# Substitutions in a minibinder against a Bacteroidota antibiotic biosynthesis monooxygenase

The site on this Bacteroidota antibiotic biosynthesis monooxygenase poses a problem of mixed chemistry. Its helices present acidic side chains beside methionine, isoleucine and leucine, while nearby strands and loops add aromatic rings and polar backbone groups. A binder, here a 94-residue miniprotein, has to cover the nonpolar surface without leaving polar groups buried and unpaired. All structures and outcomes below come from modelling, and none has been checked by experiment.

Target sequence: MSLPKNNFYAVIFSSTKNDTLEGYAEMDEITMNLAKEQPGYLGYESVNHENKGIFISYWESMDAIENWRKNATHQMAKSNAKNWYKRYLSQICLVESSHLFEKE

Starting binder sequence: SPPRTSIAEVARAMMRMMYEGDPAAGRELVRIAREQGPDRVLRIAKAFRAHGAFPMGMQGFDEEEMSEEASRAANRRIDALIRELRRLRRALRQ

In silico complex, binder last:
């Protein structure tokens, strides 16, 4: 993953999951694989602890995010995220600066 | 060398079959299952049958509501595929 130094976008998805998550891991894997092939996708970071998760995806532009959103909508059945989440927060952020350190 | 069909490629064909009714997508999924084994395609099909929402922060933005008729049609198509994949798996195991 190679990120620009500035002027790219982060979509932050913070969640608390329901107790029953049948099929969640499979759909999450499918979604990540679809996102990786989306034009303008730059990368992904995530952490999970117990039933809480933070997922950050990185995008070149708002157009890339919009196109991904449209694709995700076409994939949705009528049932929605309430089957998986007690709550969630989605934020779209402009990254105005960043600094990467990697050991070695 | 021939690459294994990616999860994303299988998922896109699954969506064309379910939501667009594309019969060529259905045939492609069966072909992949014959050539590479049915288990992975079947796992993905079951995930689509069980769940319609994708996590990744897009929930709630400009949602297009699917009609009950469209939902039933999508479910009939995926159920037919799952039945065919199970038959294929059984045939390959014996």

Every substitution is in the binder. Each variant is built on and compared with the current lead, initially the starting design.

## R43E, Q59M and E65K

Introducing R43E, Q59M and E65K decreases the binder's predicted affinity. Beforehand, binder R43 forms a salt bridge with target E29, Q59 rests against target F13 and Y88, and binder E65 has no stable partner. The variant cannot be placed reliably on the target. Repulsion between the new glutamate and E29 is plausible, but the three effects cannot be separated.

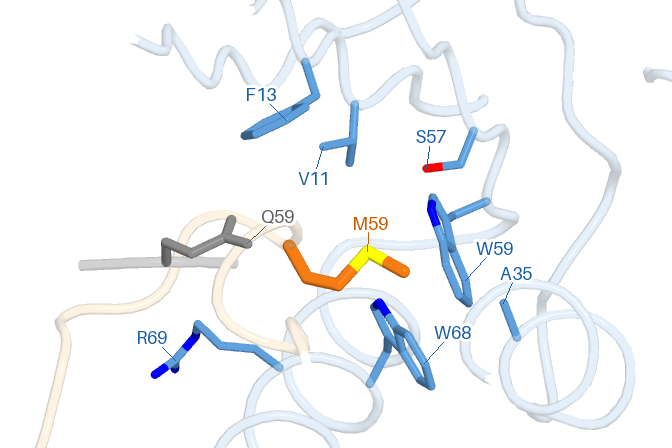
Q59M, with the variant laid onto the earlier pose, near target F13, W59 and W68; old side chains are gray, new ones orange and target residues blue. The close-ups each come from a single predicted structure, whose polar contacts are dashed; the discussion ignores those that don't recur across predictions.

## F48I, M56A and Q59N

Against the current lead, F48I, M56A and Q59N are predicted to give a poorer binder. In helix 3, I48 keeps target I30 and adds M27. In the following loop, A56 touches target F13 instead of T31, M32 and W68, while N59 loses target F13 and Y88. The backbone hydrogen bond from binder G57 to target S90 also disappears, suggesting that the shorter side chains unsettle the loop.

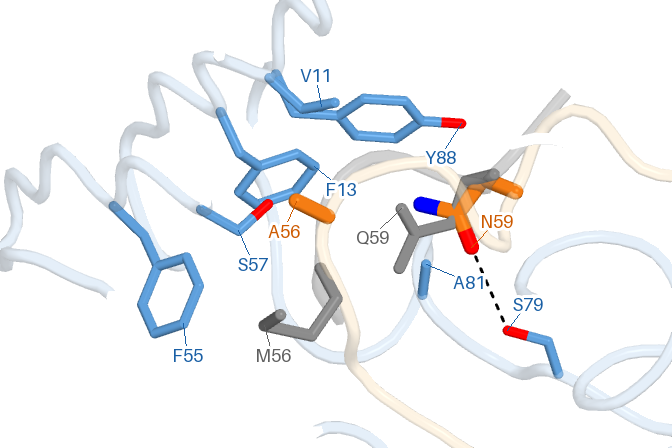
M56A and Q59N near target V11, F13, F55 and Y88.

## E28R

With E28R, binding is expected to stay about level with the current lead. Neither side chain at this helix 2 position makes lasting contact with the target, which probably explains why charge reversal matters so little. The substitution is not kept.

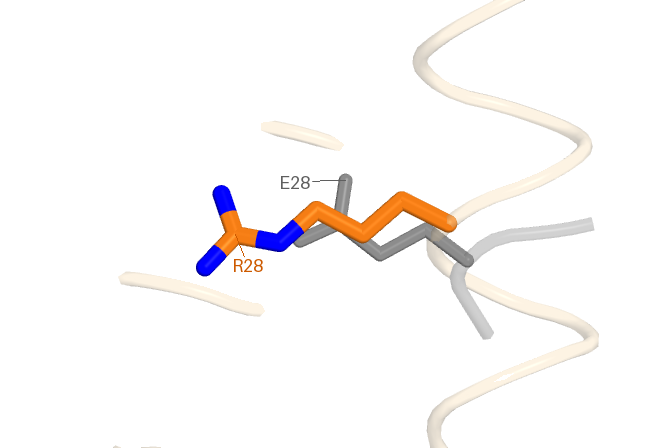
E28R, with no target residue close enough to draw.

## A8K

A8K is likely a setback. Binder A8, in helix 1, sits against target N33, L34 and E37, whereas the lysine variant has no dependable binding mode. Although lysine could in principle pair with E37, a space that suits a methyl group may be too tight for it.

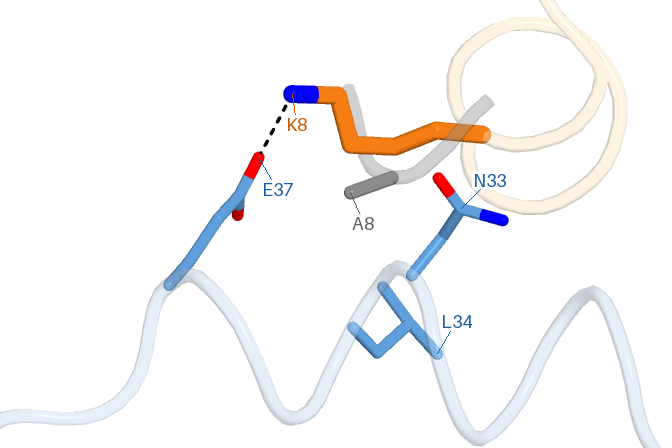
A8K beside target N33, L34 and E37.

## R43N

Introducing R43N into helix 3 lowers the computed affinity. The short, neutral asparagine gives up the salt bridge to target E29 and finds no replacement. Binder A8 also loses target L34 and E37, and binder H51 loses its hydrogen bond to the target E22 backbone, so the cost may reflect altered seating rather than the ion pair alone.

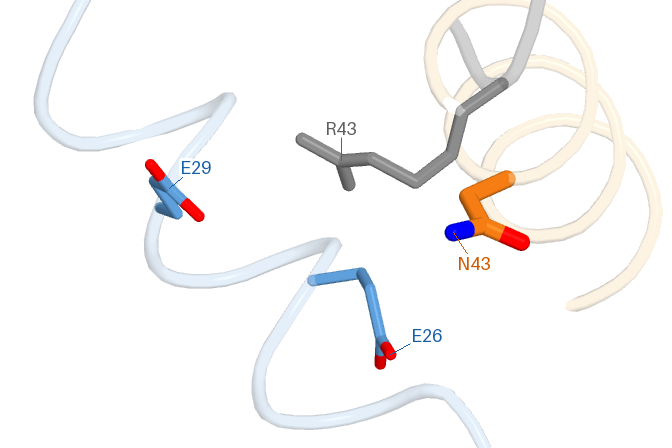
R43N near target E26 and E29.

## A47L

Against the current lead, A47L is predicted to give a better binder. In helix 3, the alanine touches target M27; the leucine reaches target E26, and binder F54 gains target A72. The larger side chain plausibly covers more of the target helix. The salt bridge from binder R43 to target E29 is lost, so it appears dispensable here. A47L is carried forward.

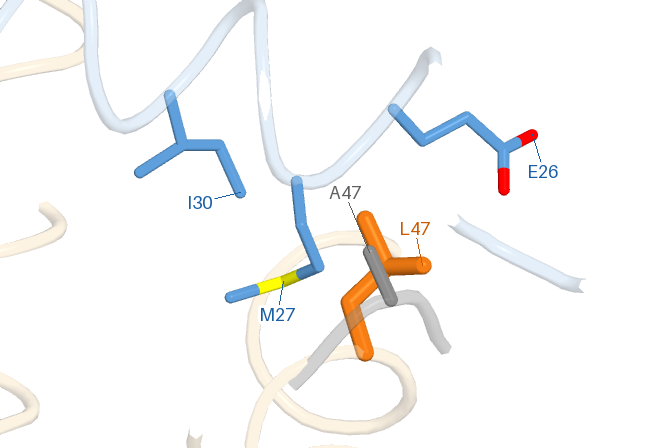
A47L beside target E26, M27 and I30.

## M66I

With M66I, binding is expected to remain roughly unchanged. The loop methionine has no consistent partner, while isoleucine touches target M76 and A77. These added contacts bring no evident benefit, and the methionine stays.

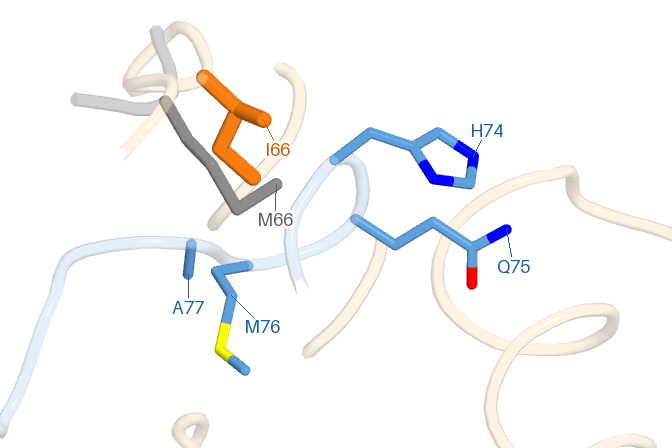
M66I near target H74, Q75, M76 and A77.

## A53W

A53W is likely an improvement. The loop alanine touches target N80, whereas tryptophan lies against target L34, W68, N71 and A72 and hydrogen-bonds to T31. An indole offers a broad nonpolar face and a hydrogen-bond donor, which may suit this mixed surface. The pose also shifts, with binder L47 gaining target M27 and binder F54 losing target T31 and A72. A53W joins A47L in the current lead.

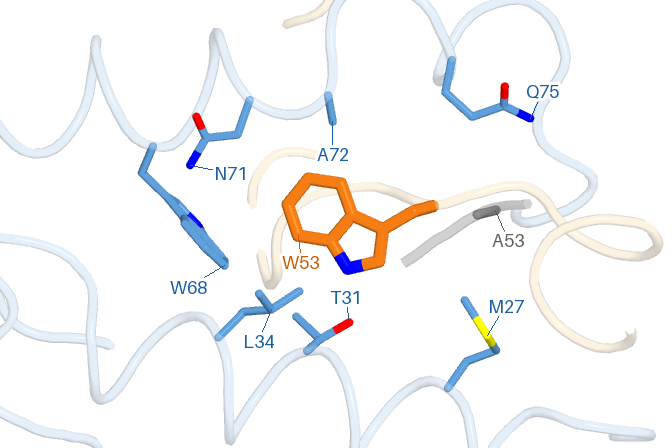
A53W among target T31, L34, W68, N71 and A72.

## G57A

Introducing G57A greatly decreases predicted affinity. The loop glycine hydrogen-bonds through its backbone to target S90; alanine loses this bond and touches target F55. Binder M58 also loses target V11, and binder A11 and I44 lose target L34 and I30, respectively. The loop may need a conformation or a close approach that only glycine allows.

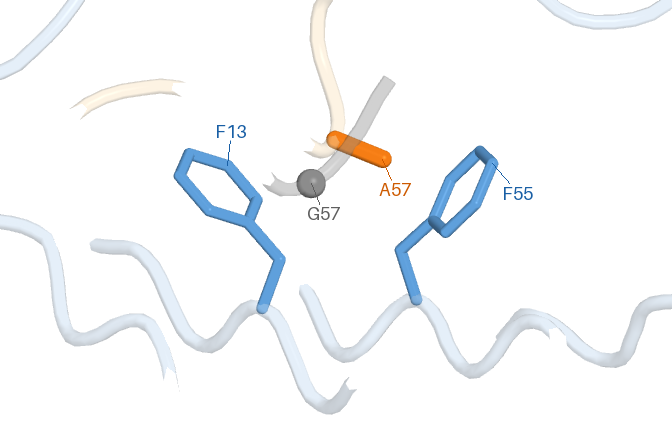
G57A near target F13 and F55.

## A11L, H51F and E63D

Against the current lead, A11L, H51F and E63D are predicted to give a much poorer binder. In helix 1, L11 meets target I30 instead of L34. In helix 3, F51 keeps target W84 and touches E22, G23 and M27, but lacks the histidine's hydrogen bonds, including that to the E22 backbone. In the loop, D63 loses a marginal contact with target R69. Binder I7 and I44 both lose target I30, suggesting crowding by the leucine, although no substitution is isolated.

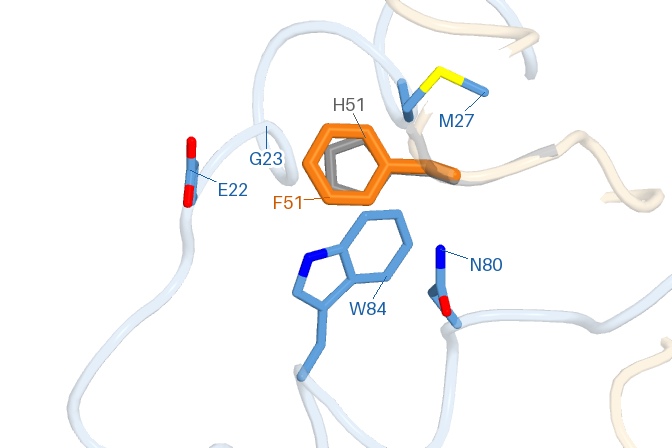
H51F beside target E22, G23, M27 and W84.

## I44F, G60V and E65D

With I44F, G60V and E65D, binding is expected to increase relative to the current lead. In helix 3, F44 keeps the isoleucine's contact with target I30. In the loop, where G60 only grazes target Y88, V60 nestles against target I65 and I92 and hydrogen-bonds through its backbone to S90. D65 hydrogen-bonds to target S79, whereas the glutamate has no regular partner. Both nonpolar burial and polar pairing may help, but the pose shifts and credit belongs to the set. All three are carried forward.

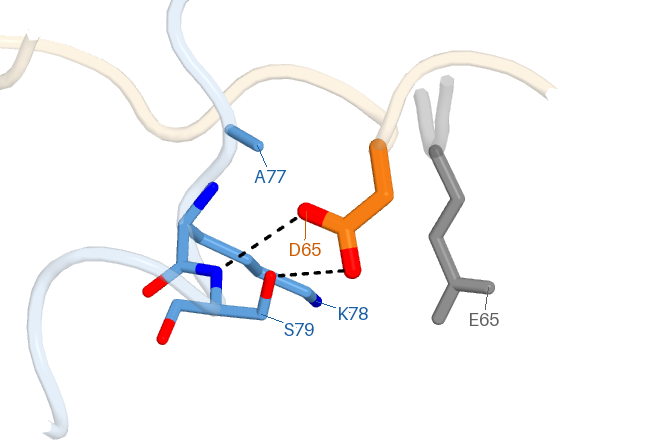
E65D near target A77, K78 and S79, with the old binder laid onto the new pose.

## W53F, F54Y and M56P

The loop combination W53F, F54Y and M56P is likely a setback. F53 keeps target M27 and L34 but loses I30, T31 and the hydrogen bonds to A72 and N80. Y54 exchanges target N80 and Y88 for M76, while P56 keeps the methionine's partners, target Y24, M27 and W84, and adds D28. Loss of the indole is a reasonable suspect, though the other changes may contribute.

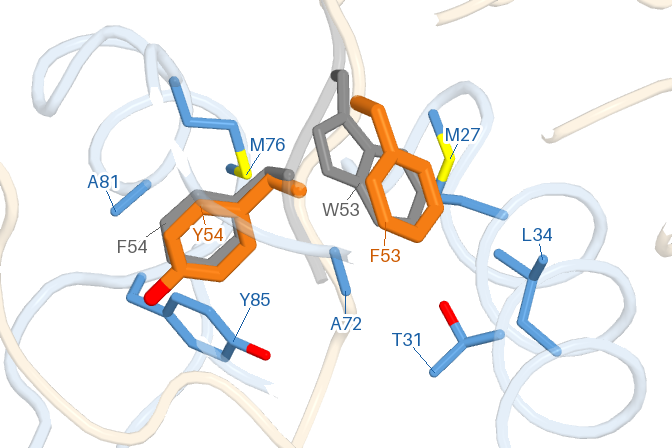
W53F and F54Y near target M27, L34, M76, A81 and Y85.

## I7V, F48Y and P55F

Introducing I7V, F48Y and P55F sharply decreases modelled affinity. In the current lead, binder I7 and F48 converge on target I30 from helices 1 and 3, and loop residue P55 brushes target T31, W68 and A72. The variant yields no trustworthy complex, leaving the cause uncertain. Trimming I7, adding a hydroxyl near I30 and removing proline's backbone restraint could each matter.

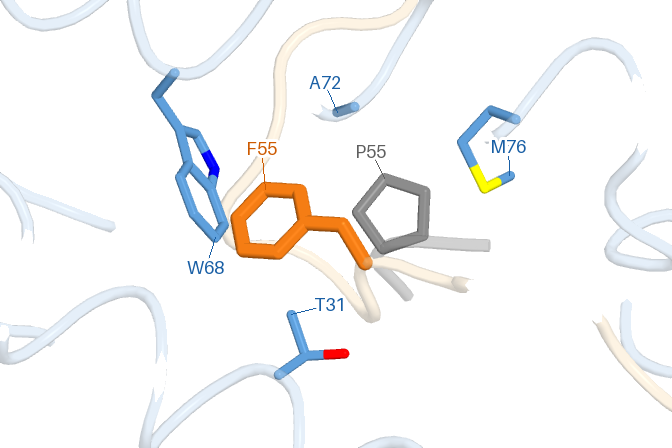
P55F near target T31, W68, A72 and M76.

## M15F, E20L and D62I

Against the current lead, M15F, E20L and D62I are predicted to give a far weaker binder. Beforehand, helix 1 residue M15 contacts target H74 and E20 just reaches it, while loop residue D62 lies against target K78 and hydrogen-bonds to Y88. Isoleucine cannot make that side-chain bond, but the variant's placement is too uncertain to locate the fault.

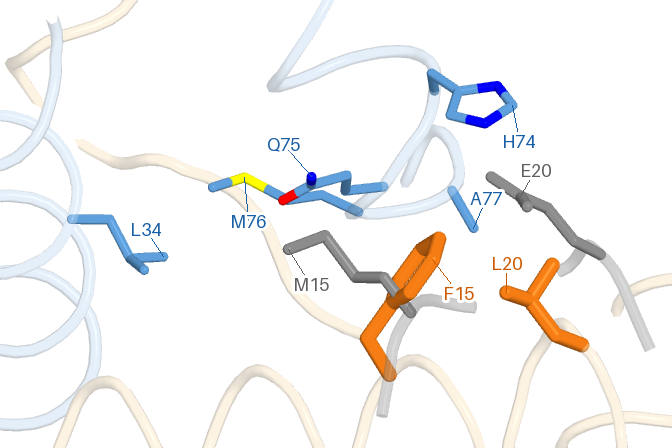
M15F and E20L near target L34, H74, Q75 and M76.

## M58H, Q59D and D62V

With M58H, Q59D and D62V in the loop, binding is expected to fall steeply. Binder M58 occupies a pocket lined by target T31, A35, Y41, F55, S57, W59 and W68. Histidine hydrogen-bonds to Y41 but no longer reaches S57 or W59. D59 keeps its backbone bond to target S90 yet loses F13 and Y88, and V62 loses target K78 and Y88. The new hydrogen bond apparently cannot offset the combined losses.

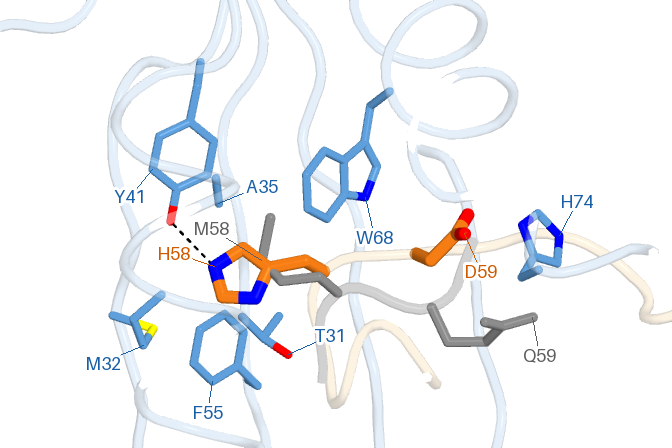
M58H and Q59D near target T31, A35, Y41, F55 and W68.

## S6N

S6N is likely a wash. Just before helix 1, the serine scarcely reaches target E37, while asparagine hydrogen-bonds to it. A peripheral bond competing with water may be worth little, and binder Y19 meanwhile loses target H74. The serine is retained.

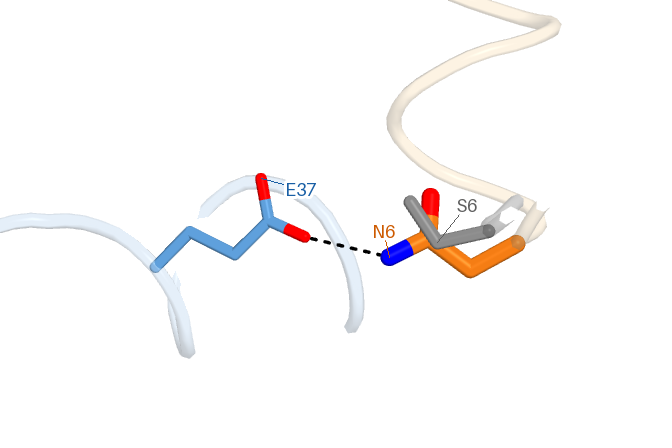
S6N beside target E37.

## R43Y, F54N and P55K

Introducing R43Y, F54N and P55K strongly reduces predicted affinity. In the current lead, binder R43 has no persistent partner and P55 makes only glancing contacts, but F54 is set among target N80, A81, W84, Y85 and Y88. No credible pose emerges for the variant. A small amide would fill that aromatic patch poorly, although its effect is not isolated.

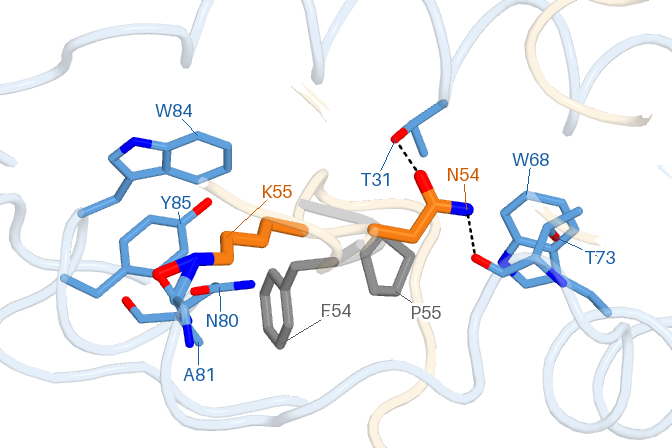
F54N and P55K near target W68, N80, A81, W84 and Y85.

## E63Q

Against the current lead, E63Q is predicted to leave binding about the same. The loop glutamate forms a salt bridge with target R69 and touches T73; glutamine instead hydrogen-bonds to the backbone of target T73 and M76. The two polar arrangements seem roughly interchangeable, and the glutamate stays.

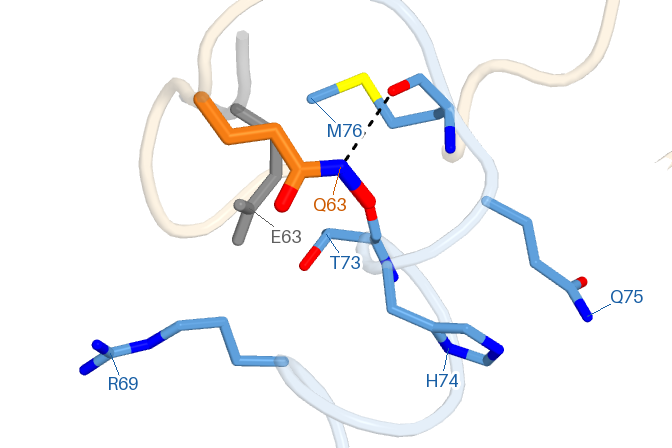
E63Q near target R69, T73 and M76.

## A11K

With A11K, binding is expected to drop far below that of the current lead. Binder A11, in helix 1, only skims target I30 and L34, yet the lysine variant has no reliable pose. A long, charged side chain probably fits badly against this nonpolar patch. Together with the earlier variant containing A11L, this suggests little spare room.

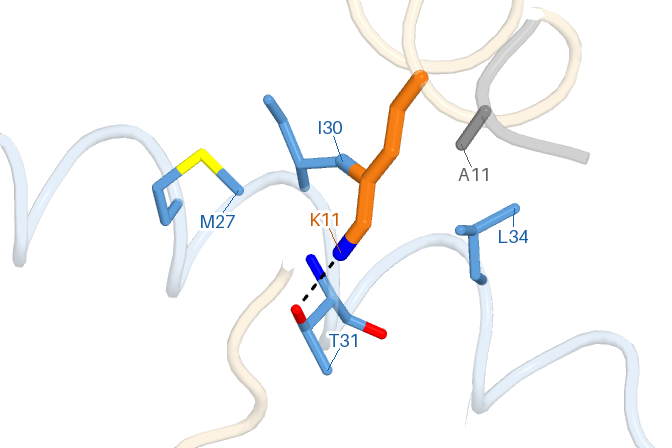
A11K near target M27, I30, T31 and L34.

## What this target wants from a binder

The best design carries I44F, A47L, A53W, G60V and E65D. It is predicted to bind far better than the starting design, and its interface is modelled with confidence.

Final binder sequence: SPPRTSIAEVARAMMRMMYEGDPAAGRELVRIAREQGPDRVLRFAKLFRAHGWFPMGMQVFDEEDMSEEASRAANRRIDALIRELRRLRRALRQ

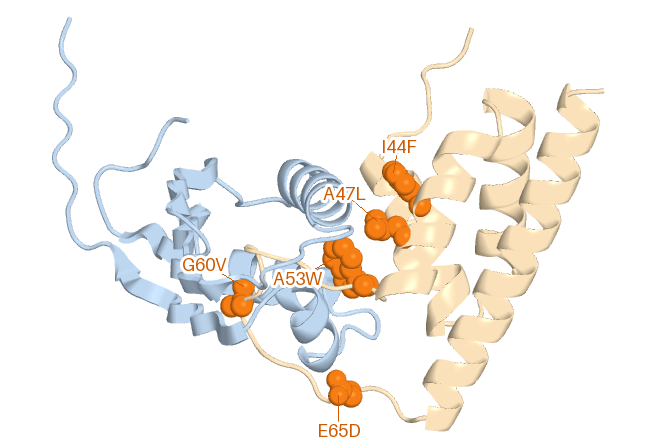
The final complex, with the target pale blue, the binder pale orange and side chains that differ from the start as orange spheres.

The predictions favor nonpolar cover over the target helix bearing M27, I30 and L34, supplied by binder I7, F44, L47, F48 and W53. Leucine at 47 and tryptophan at 53 have the clearest support, since each helps on its own. Binder positions 8 and 11 appear to need small side chains, and position 57 favors glycine.

In the binder loop, the models favor an aromatic F54 against target W84, Y85 and Y88, a flexible nonpolar M58 in the pocket around target F55, W59 and W68, and V60 against target I65 and I92. Polar support comes from binder H51 at the target E22 backbone, D62 at target Y88, D65 at target S79, and the backbone of binder Q59 and V60 at target S90. These preferences rest on combined substitutions and are less certain.

The predictions argue against adding bulk or charge at the close-fitting alanines and, more tentatively, against shrinking the loop's large nonpolar residues or making them polar. New contacts at binder positions 6, 63 and 66 bring little expected gain.